Nanobody substitutions against the flagellar protein FliT

A tyrosine flanked by helical leucines and isoleucines marks this site on Paenibacillus FliT, which also takes in two neighbouring histidines and a short loop. All structures and binding effects described here came from a prediction model, and none was measured at the bench.

Target sequence: MSLSNNGKDWVAEWLMQLKDYYLEILKEPSFEAYERVSSHINKCYEELAIYSIGPEHKTELQEIQRYHHQLIDIIQFEQSQLRNKMDLLDRKQAANNQYQRYQASQESFFLDRKQ

Starting nanobody: DVQLVESGGGLVQAGGSLRLSCAASGFTYRMPGTYWGRQAPGKGREWVSGILELGSPKAYASSVKGRFTISRDNAKNTLYLQMNNLKPEDTALYYCVKSPSPFFNVIDDDDVIDYWGQGTQVTVSS

Predicted complex (target, then binder):
């Protein structure tokens, strides 16, 4: 149900705001750009969840969904690259921990290698 | 075969906590809409909380904000809802939904076919 007090179509207003946020991110897309407005995007989805969204909005919904898909693909690629880096670091840390077993140990958090 | 299976419901006293799970299987990609809904006796369905594919951002209905936390484990294809400080008005059948639309209440669109779990009952006594 639309919450219109002044004849406004609040679904159209929230869709327009949501579209504008996606378009702003897509100017220079990144996870950081998304994070800067993610709370505003959340608000748009929260407000839209109150209403029934009828077929008169289908074209705009499809447009926004296309932008959403583009952004998610970019971010998922970034996260995949970051995960590969973190896996490499974890393997390096495991090798360092094995090596440290041959040296005098310290109970502190700061260990020096003595090779 | 597409399947959504909820669990974790039960009877709890007001102020208590429950954790719901929704195990998903058989889905192909392009299901951006991932959320929990609920239906109290004699009432319509109510959207409760949604989460995007990346695990962030998360969105909540005003009636549960600050008390409920949605999360997901993509490796297990499982959606969670942590419900704290439960109130009698939270009593409902809770169900998870996956949708090809990131929007929760699209009507009269033959291209948007949502998949619904059967639900898990949450009953909060005073």
């Amino acid at each position: 149900m639309s919450l219109s007090n002044n004849g406004k179509d609040w679904v159209a207003e929230w869709l327009m705001q949501l579209k504008d946020y996606y378009l702003e991110i897509l100017k220079e897309p990144s996870f950081e750009a998304y994070e800067r407005v993610s709370s505003h995007i959340n608000k748009c989805y929260e407000e839209l969840a109150i209403y029934s969204i009828g077929p008169e909005h289908k074209t705009e919904l499809q447009e926004i969904q296309r932008y959403h898909h583009q952004l998610i693909d970019i971010i998922q690629f970034e996260q995949s690259q970051l995960r590969n880096k973190m896996d490499l670091l974890d393997r390096k840390q495991a090798a360092n921990n094995q090596y440290q077993r041959y040296q005098a140990s310290q109970e502190s958090f700061f260990l020096d290698r003595k090779q | 075969d597409v399947q959504l299976v909820e669990s974790g419901g039960g009877l709890v006293q007001a102020g208590g906590s429950l954790r719901l799970s929704c195990a998903a299987s058989g889905f192909t990609y392009r299901m951006p809409g991932t959320y929990w809904g609920r239906q109290a006796p004699g009432k319509g369905r109510e959207w409760v909380s949604g989460i995007l594919e990346l695990g962030s951002p998360k969105a909540y209905a005003s009636s549960v904000k600050g008390r409920f936390t949605i999360s997901r484990d993509n490796a297990k294809n499982t959606l969670y809802l942590q419900m704290n400080n439960l109130k009698p008005e939270d009593t409902a059948l809770y169900y998870c939904v996956k949708s090809p639309s990131p929007f929760f209440n699209v009507i009269d669109d033959d291209d948007v076919i949502d998949y619904w779990g059967q639900g898990t009952q949450v009953t909060v006594s005073s």

Both chains are numbered sequentially, without an antibody numbering scheme. The nanobody initially set CDR3 against the target's hydrophobic patch and its Tyr51–Pro55 loop, with CDR2 near target Asn42 and His68. Each mutant was made from, and compared with, the best design so far.

1. F103I made binding far less likely, by the model. Phe103 in CDR3 had packed against target Leu15, Leu18, Tyr45, Leu48, Ile53, Leu61 and Ile64. With isoleucine no reliable complex emerged, suggesting that a shorter, branched side chain could not fill this pocket.

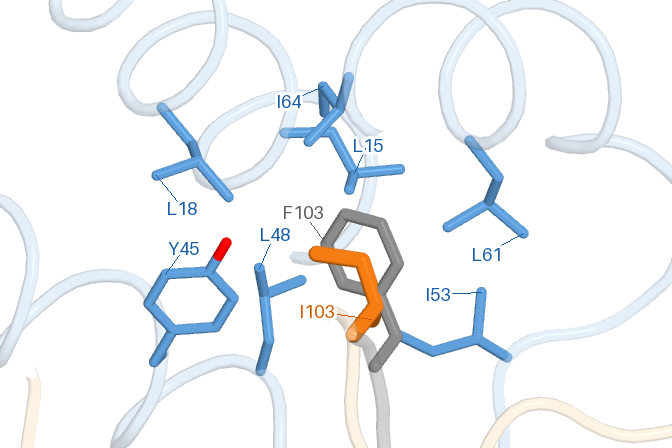
F103I among target Leu15, Leu18, Tyr45 and Leu61, with the old side chain gray, the new one orange and the target's residues blue. Here and below, any dashes link polar atoms that lie close in one sampled model; the discussion ignores those that don't recur across predictions.

2. P57G + F103Y + D108Q was far inferior by the score. The replaced residues had touched target Asn42, the pocket and Pro55, respectively, and the mutant could not be placed with confidence. Burying a tyrosine hydroxyl among leucines may have been costly, but the substitutions were not separated.

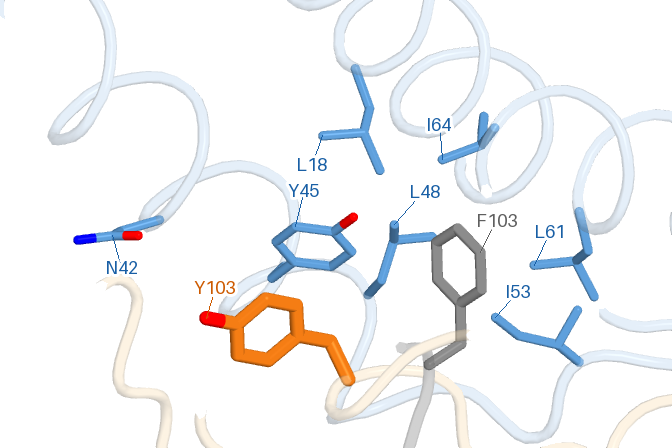
F103Y with target Leu18, Tyr45, Leu48 and Ile64.

3. P102S + F104V + D108Y sharply lowered predicted affinity. In CDR3, Pro102 had rested on target Gln65, Phe104 had grazed Tyr45 and Ala49, and Asp108 had met Pro55. The binding mode became uncertain even with Phe103 retained, so its neighbours may help to position it.

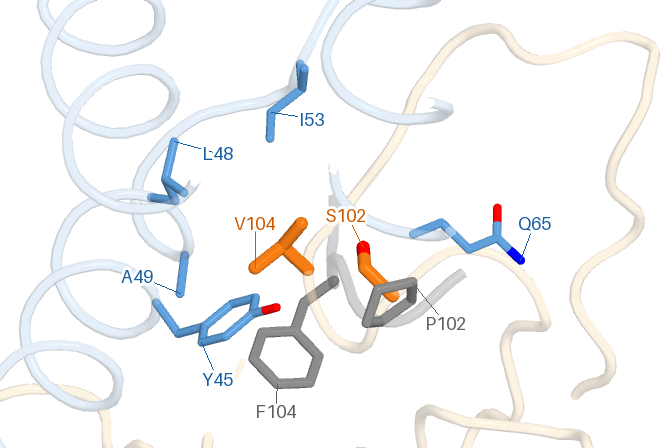
F104V and P102S near target Tyr45, Ala49 and Gln65.

4. S56R + P102D + F103L was predicted to destabilize the complex severely. Ser56 in CDR2 had only brushed target Tyr34, while the other substitutions put a charge beside the pocket and removed the ring within it. No dependable pose remained to show which mattered most.

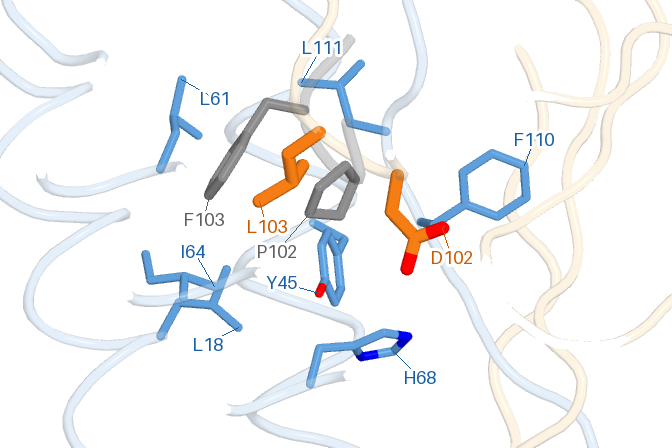
F103L and P102D with target Leu18, Tyr45, Leu61 and His68.

5. N105I + I107V + D109Y was inferior by the score. Asn105 and Ile107 had both paired with the backbone of target Ile53, and Asp109 had formed a salt bridge with Lys58. Ile105 instead packed on target Leu48 and Ile53, Val107 made only glancing contact, and Tyr109 lay along the loop and Lys58. Binder Asp108 took up a backbone bond to Ile53, but trading polar bonds for packing apparently did not pay.

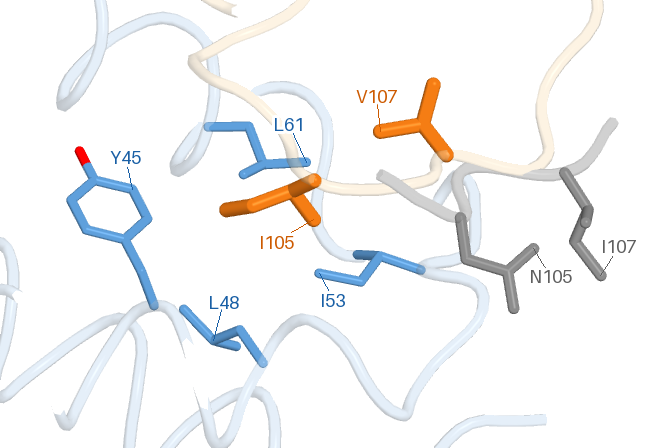
N105I and I107V near target Leu48, Ile53 and Leu61, with the old binder laid onto the new pose.

6. S56P + F103L + F104D was much less likely to bind, by the model. Both CDR3 phenylalanines were gone, and no convincing arrangement was found. Losing the pocket ring and adding a charge next door could explain this, although the CDR2 proline may have contributed.

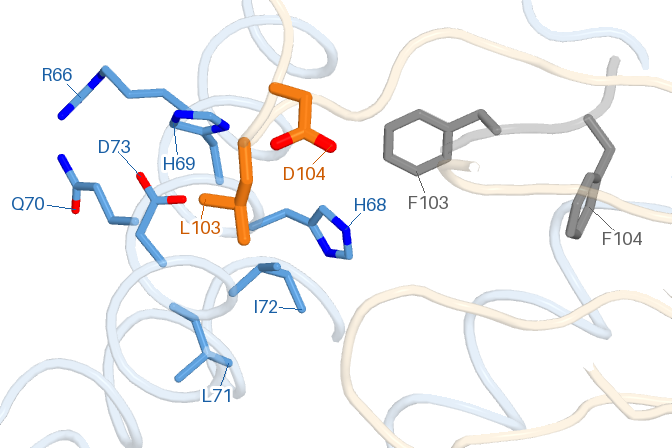
F103L and F104D with target His68, His69 and Ile72, the variant laid onto the earlier design's pose.

7. E53D + N105R + I107F raised predicted affinity greatly and became the best design so far. Asp53 in CDR2 kept the glutamate's hydrogen bond to target His68. Arg105 bonded to the backbone of target Ala49 and Ile50 in place of Tyr51, and Phe107 spread over Gly54, Pro55 and Lys58; both kept the backbone pairing with Ile53. The pose shifted, bringing CDR1 onto target Ile72 and Gln76 and breaking the salt bridge from framework Lys65 to target Glu46. No single substitution could be credited from this mutant.

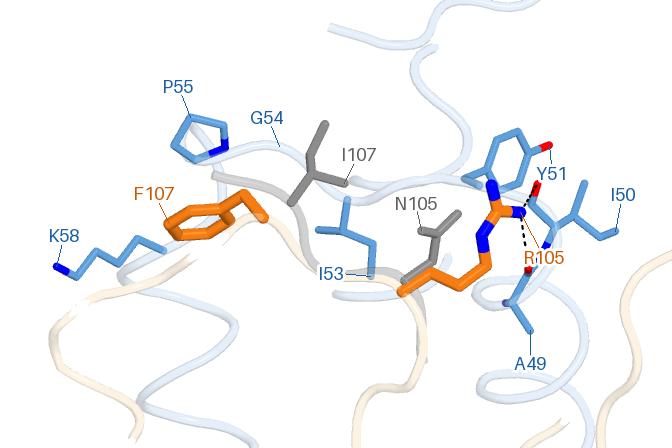
N105R and I107F along target Ala49, Ile50, Ile53, Pro55 and Lys58.

8. S101Q left predicted affinity essentially unchanged and was not kept. The CDR3 serine had skimmed target Gln65, and glutamine merely added a light touch on Leu61, as expected of a peripheral position.

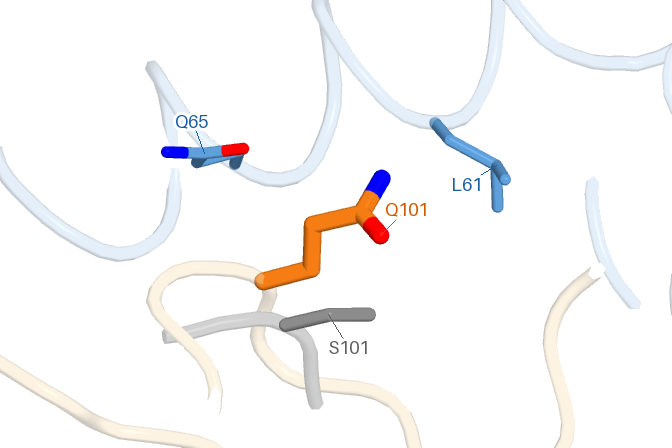
S101Q beside target Leu61 and Gln65.

9. F107L was predicted to destabilize the complex. Leucine kept the backbone bond to target Ile53 but packed on Ser52 and Ile53 instead of Gly54, Pro55 and Lys58, and binder Asp109 lost its salt bridge to Lys58. The broad ring probably covered that end of the loop better.

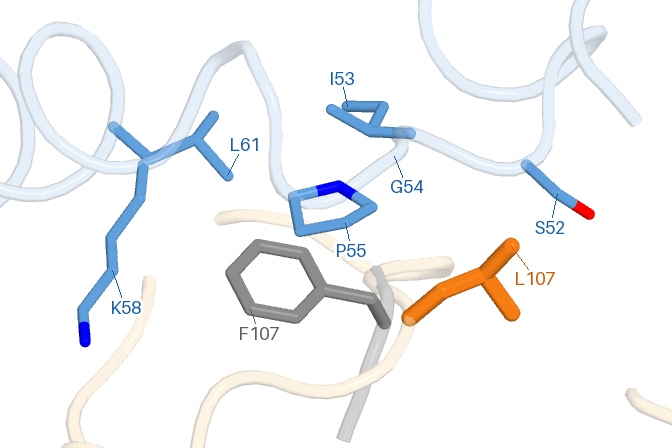
F107L against target Ser52, Ile53, Pro55 and Lys58.

10. S56G + P100Q + D114A was superior by the score and was carried forward. Gly56 gave up the serine's hydrogen bond to target Asn42, Gln100 kept a backbone bond to His69, and position 114 had no lasting contact before or after. Binder Leu54 gained packing on target Leu71 and Ile75, while Arg30 lost its bonds to Asp73 and Gln76. A more flexible CDR2 may have settled better, but the contacts did not identify the cause.

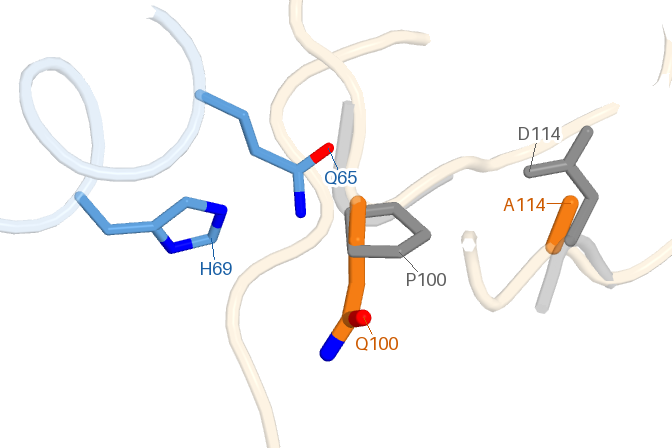
P100Q and D114A, with target Gln65 and His69.

11. R30Q + M31V + L54M made binding far less likely, by the model, and left the pose in doubt. In CDR1, Arg30 had packed on target Ile72 and Met31 had made no stable contact, while Leu54 in CDR2 had nestled among Tyr34, Leu71, Ile72 and Ile75. Methionine may have fitted this second hydrophobic patch poorly, though the CDR1 substitutions could also have been responsible.

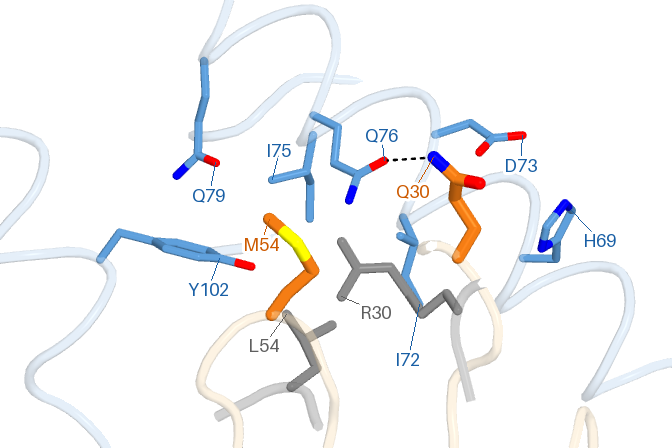
L54M and R30Q near target His69, Ile72, Asp73 and Ile75.

12. R105G lowered predicted affinity. Arginine had engaged the target from Ala49 to Ile53, whereas glycine held no persistent contact, and binder Phe107 also lost its backbone bond to Ile53. Glycine's flexibility presumably loosened this whole stretch of CDR3.

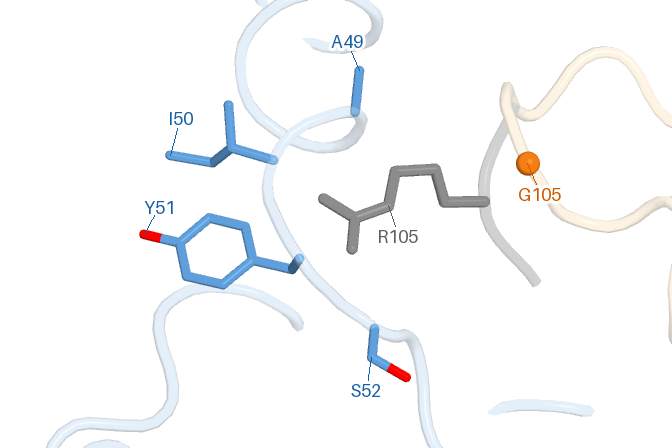
R105G beside target Ala49, Ile50, Tyr51 and Ser52.

13. F103I, now in the improved background, was again far inferior by the score. This time a shifted complex could be modelled: isoleucine still touched target Tyr45, Leu61 and Ile64 but no longer reached Leu15, Leu18 or Leu48. Hydrophobicity alone seemed insufficient without the ring's reach.

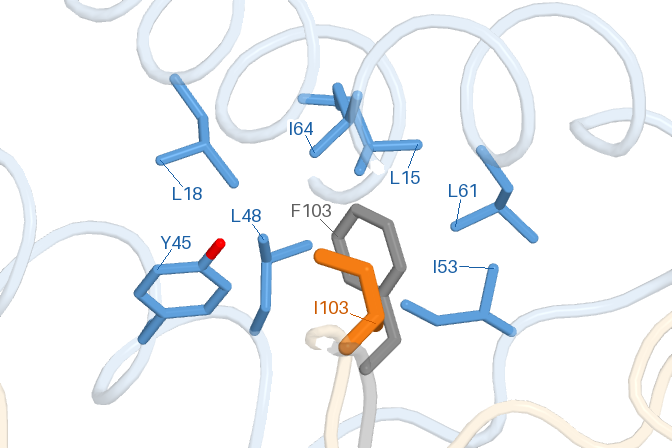
F103I with target Leu15, Leu18, Tyr45, Leu48 and Ile64.

14. P57A was predicted to stabilize the complex and became the best design so far. Alanine packed on target Asn42 as proline had. The gains lay in CDR1, where Tyr29 now packed on target Ile72 and Gln76 and hydrogen-bonded to Asp73, although binder Arg105 lost a bond to Ser52. Freeing the CDR2 backbone may have allowed this adjustment.

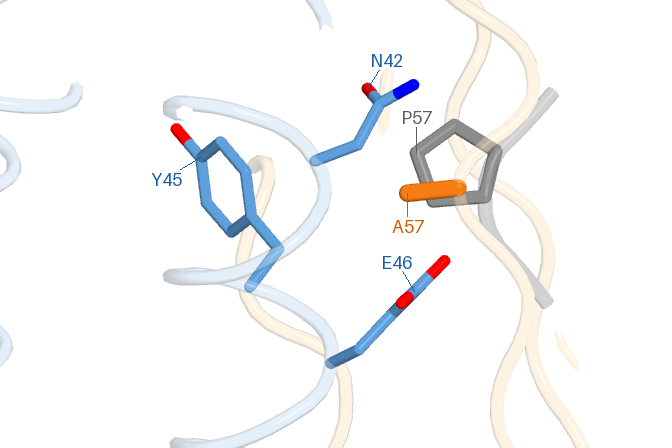
P57A near target Asn42, Tyr45 and Glu46.

15. P102T greatly reduced predicted affinity. Proline had packed on target Tyr45, Gln65 and His68; threonine gained a hydrogen bond to Tyr45 but lost Gln65, and binder Tyr29 came away from the target. Proline's rigidity probably shaped the CDR3 tip, consistent with the poor results of mutants carrying serine or aspartate here.

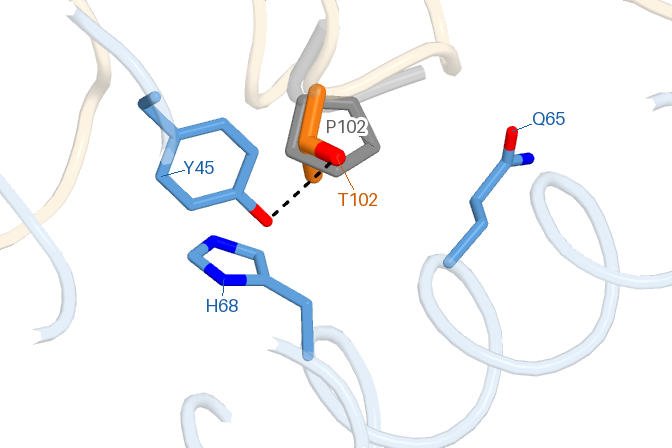
P102T among target Tyr45, Gln65 and His68.

16. R105N, a reversion, was about equal by the score, and arginine stayed. Asparagine bonded to the backbone of target Ala49 and Tyr51 rather than Ala49 and Ile50, and preserved the pairing with Ile53. The position thus appeared to need a hydrogen-bond donor more than a positive charge.

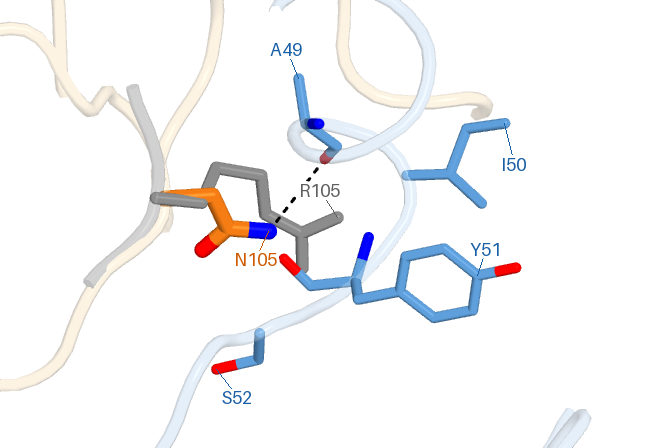
R105N alongside target Ala49, Ile50, Tyr51 and Ser52.

17. Y29L + G55I + D109W was predicted to destabilize the complex markedly. Leu29 kept the tyrosine's packing but lost its bond to target Asp73, and Trp109 abandoned Lys58. In CDR2, Ile55 packed on target Asn42, Tyr45 and His68 but lost the glycine's backbone bond to Tyr34, while binder Asp53 let go of His68. The added packing seemingly could not repay the lost polar bonds.

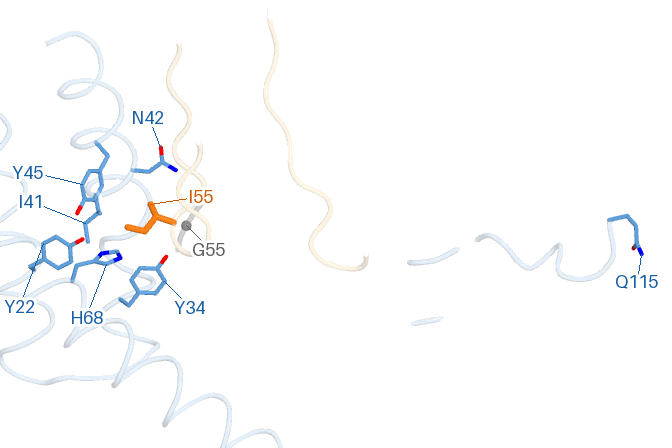
G55I near target Tyr34, Asn42, Tyr45 and His68.

18. Y29N + G55E + D111Y was less likely to bind, by the model. Asn29 made none of the tyrosine's contacts, and Tyr111 replaced a salt bridge to target Lys58 with packing on Lys58 and Gln62. Glu55, like isoleucine, kept the backbone bond to target Asn42 but lost Tyr34, hinting that this turn suited glycine.

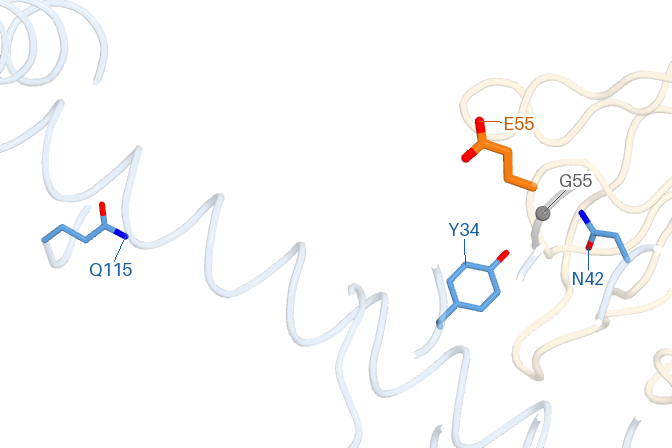
G55E beside target Tyr34 and Asn42.

The best design overall came from mutant 14 and carried E53D + S56G + P57A + P100Q + N105R + I107F + D114A. It had a confidently modelled interface and far higher predicted affinity than the start.

Final nanobody: DVQLVESGGGLVQAGGSLRLSCAASGFTYRMPGTYWGRQAPGKGREWVSGILDLGGAKAYASSVKGRFTISRDNAKNTLYLQMNNLKPEDTALYYCVKSQSPFFRVFDDDDVIAYWGQGTQVTVSS

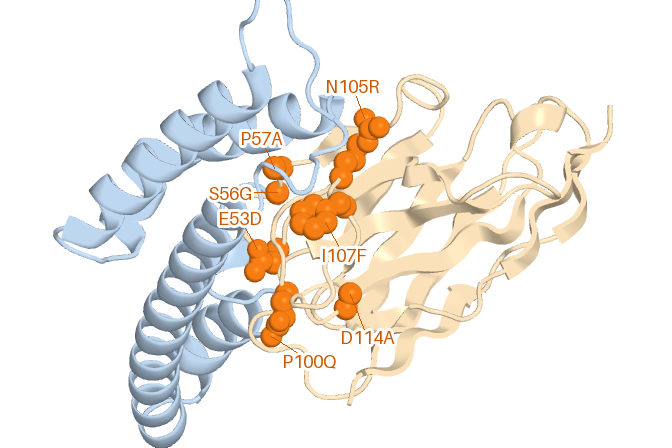
The final complex, with the target pale blue, the binder pale orange and side chains that differ from the start as orange spheres.

The predictions favor, above all, phenylalanine at binder position 103 in the target pocket lined by Leu15, Leu18, Tyr45, Leu48, Leu61 and Ile64, with proline at 102. Along the target loop they favor backbone pairing with Ile53, a hydrogen-bond donor such as arginine or asparagine at binder position 105, and an aromatic ring at 107. Alanine was preferred to proline at 57.

With less certainty, since these positions changed only in combination, they favor binder aspartates at 109 and 111 facing target Lys58, an acid at 53 for His68, leucine at 54 against Leu71 and Ile75, glycine at 55, and tyrosine at 29 reaching Asp73. They argue against aliphatic replacements for the rings at 103 and 107, glycine at 105, and giving up the Lys58 salt bridges for bulky aromatics.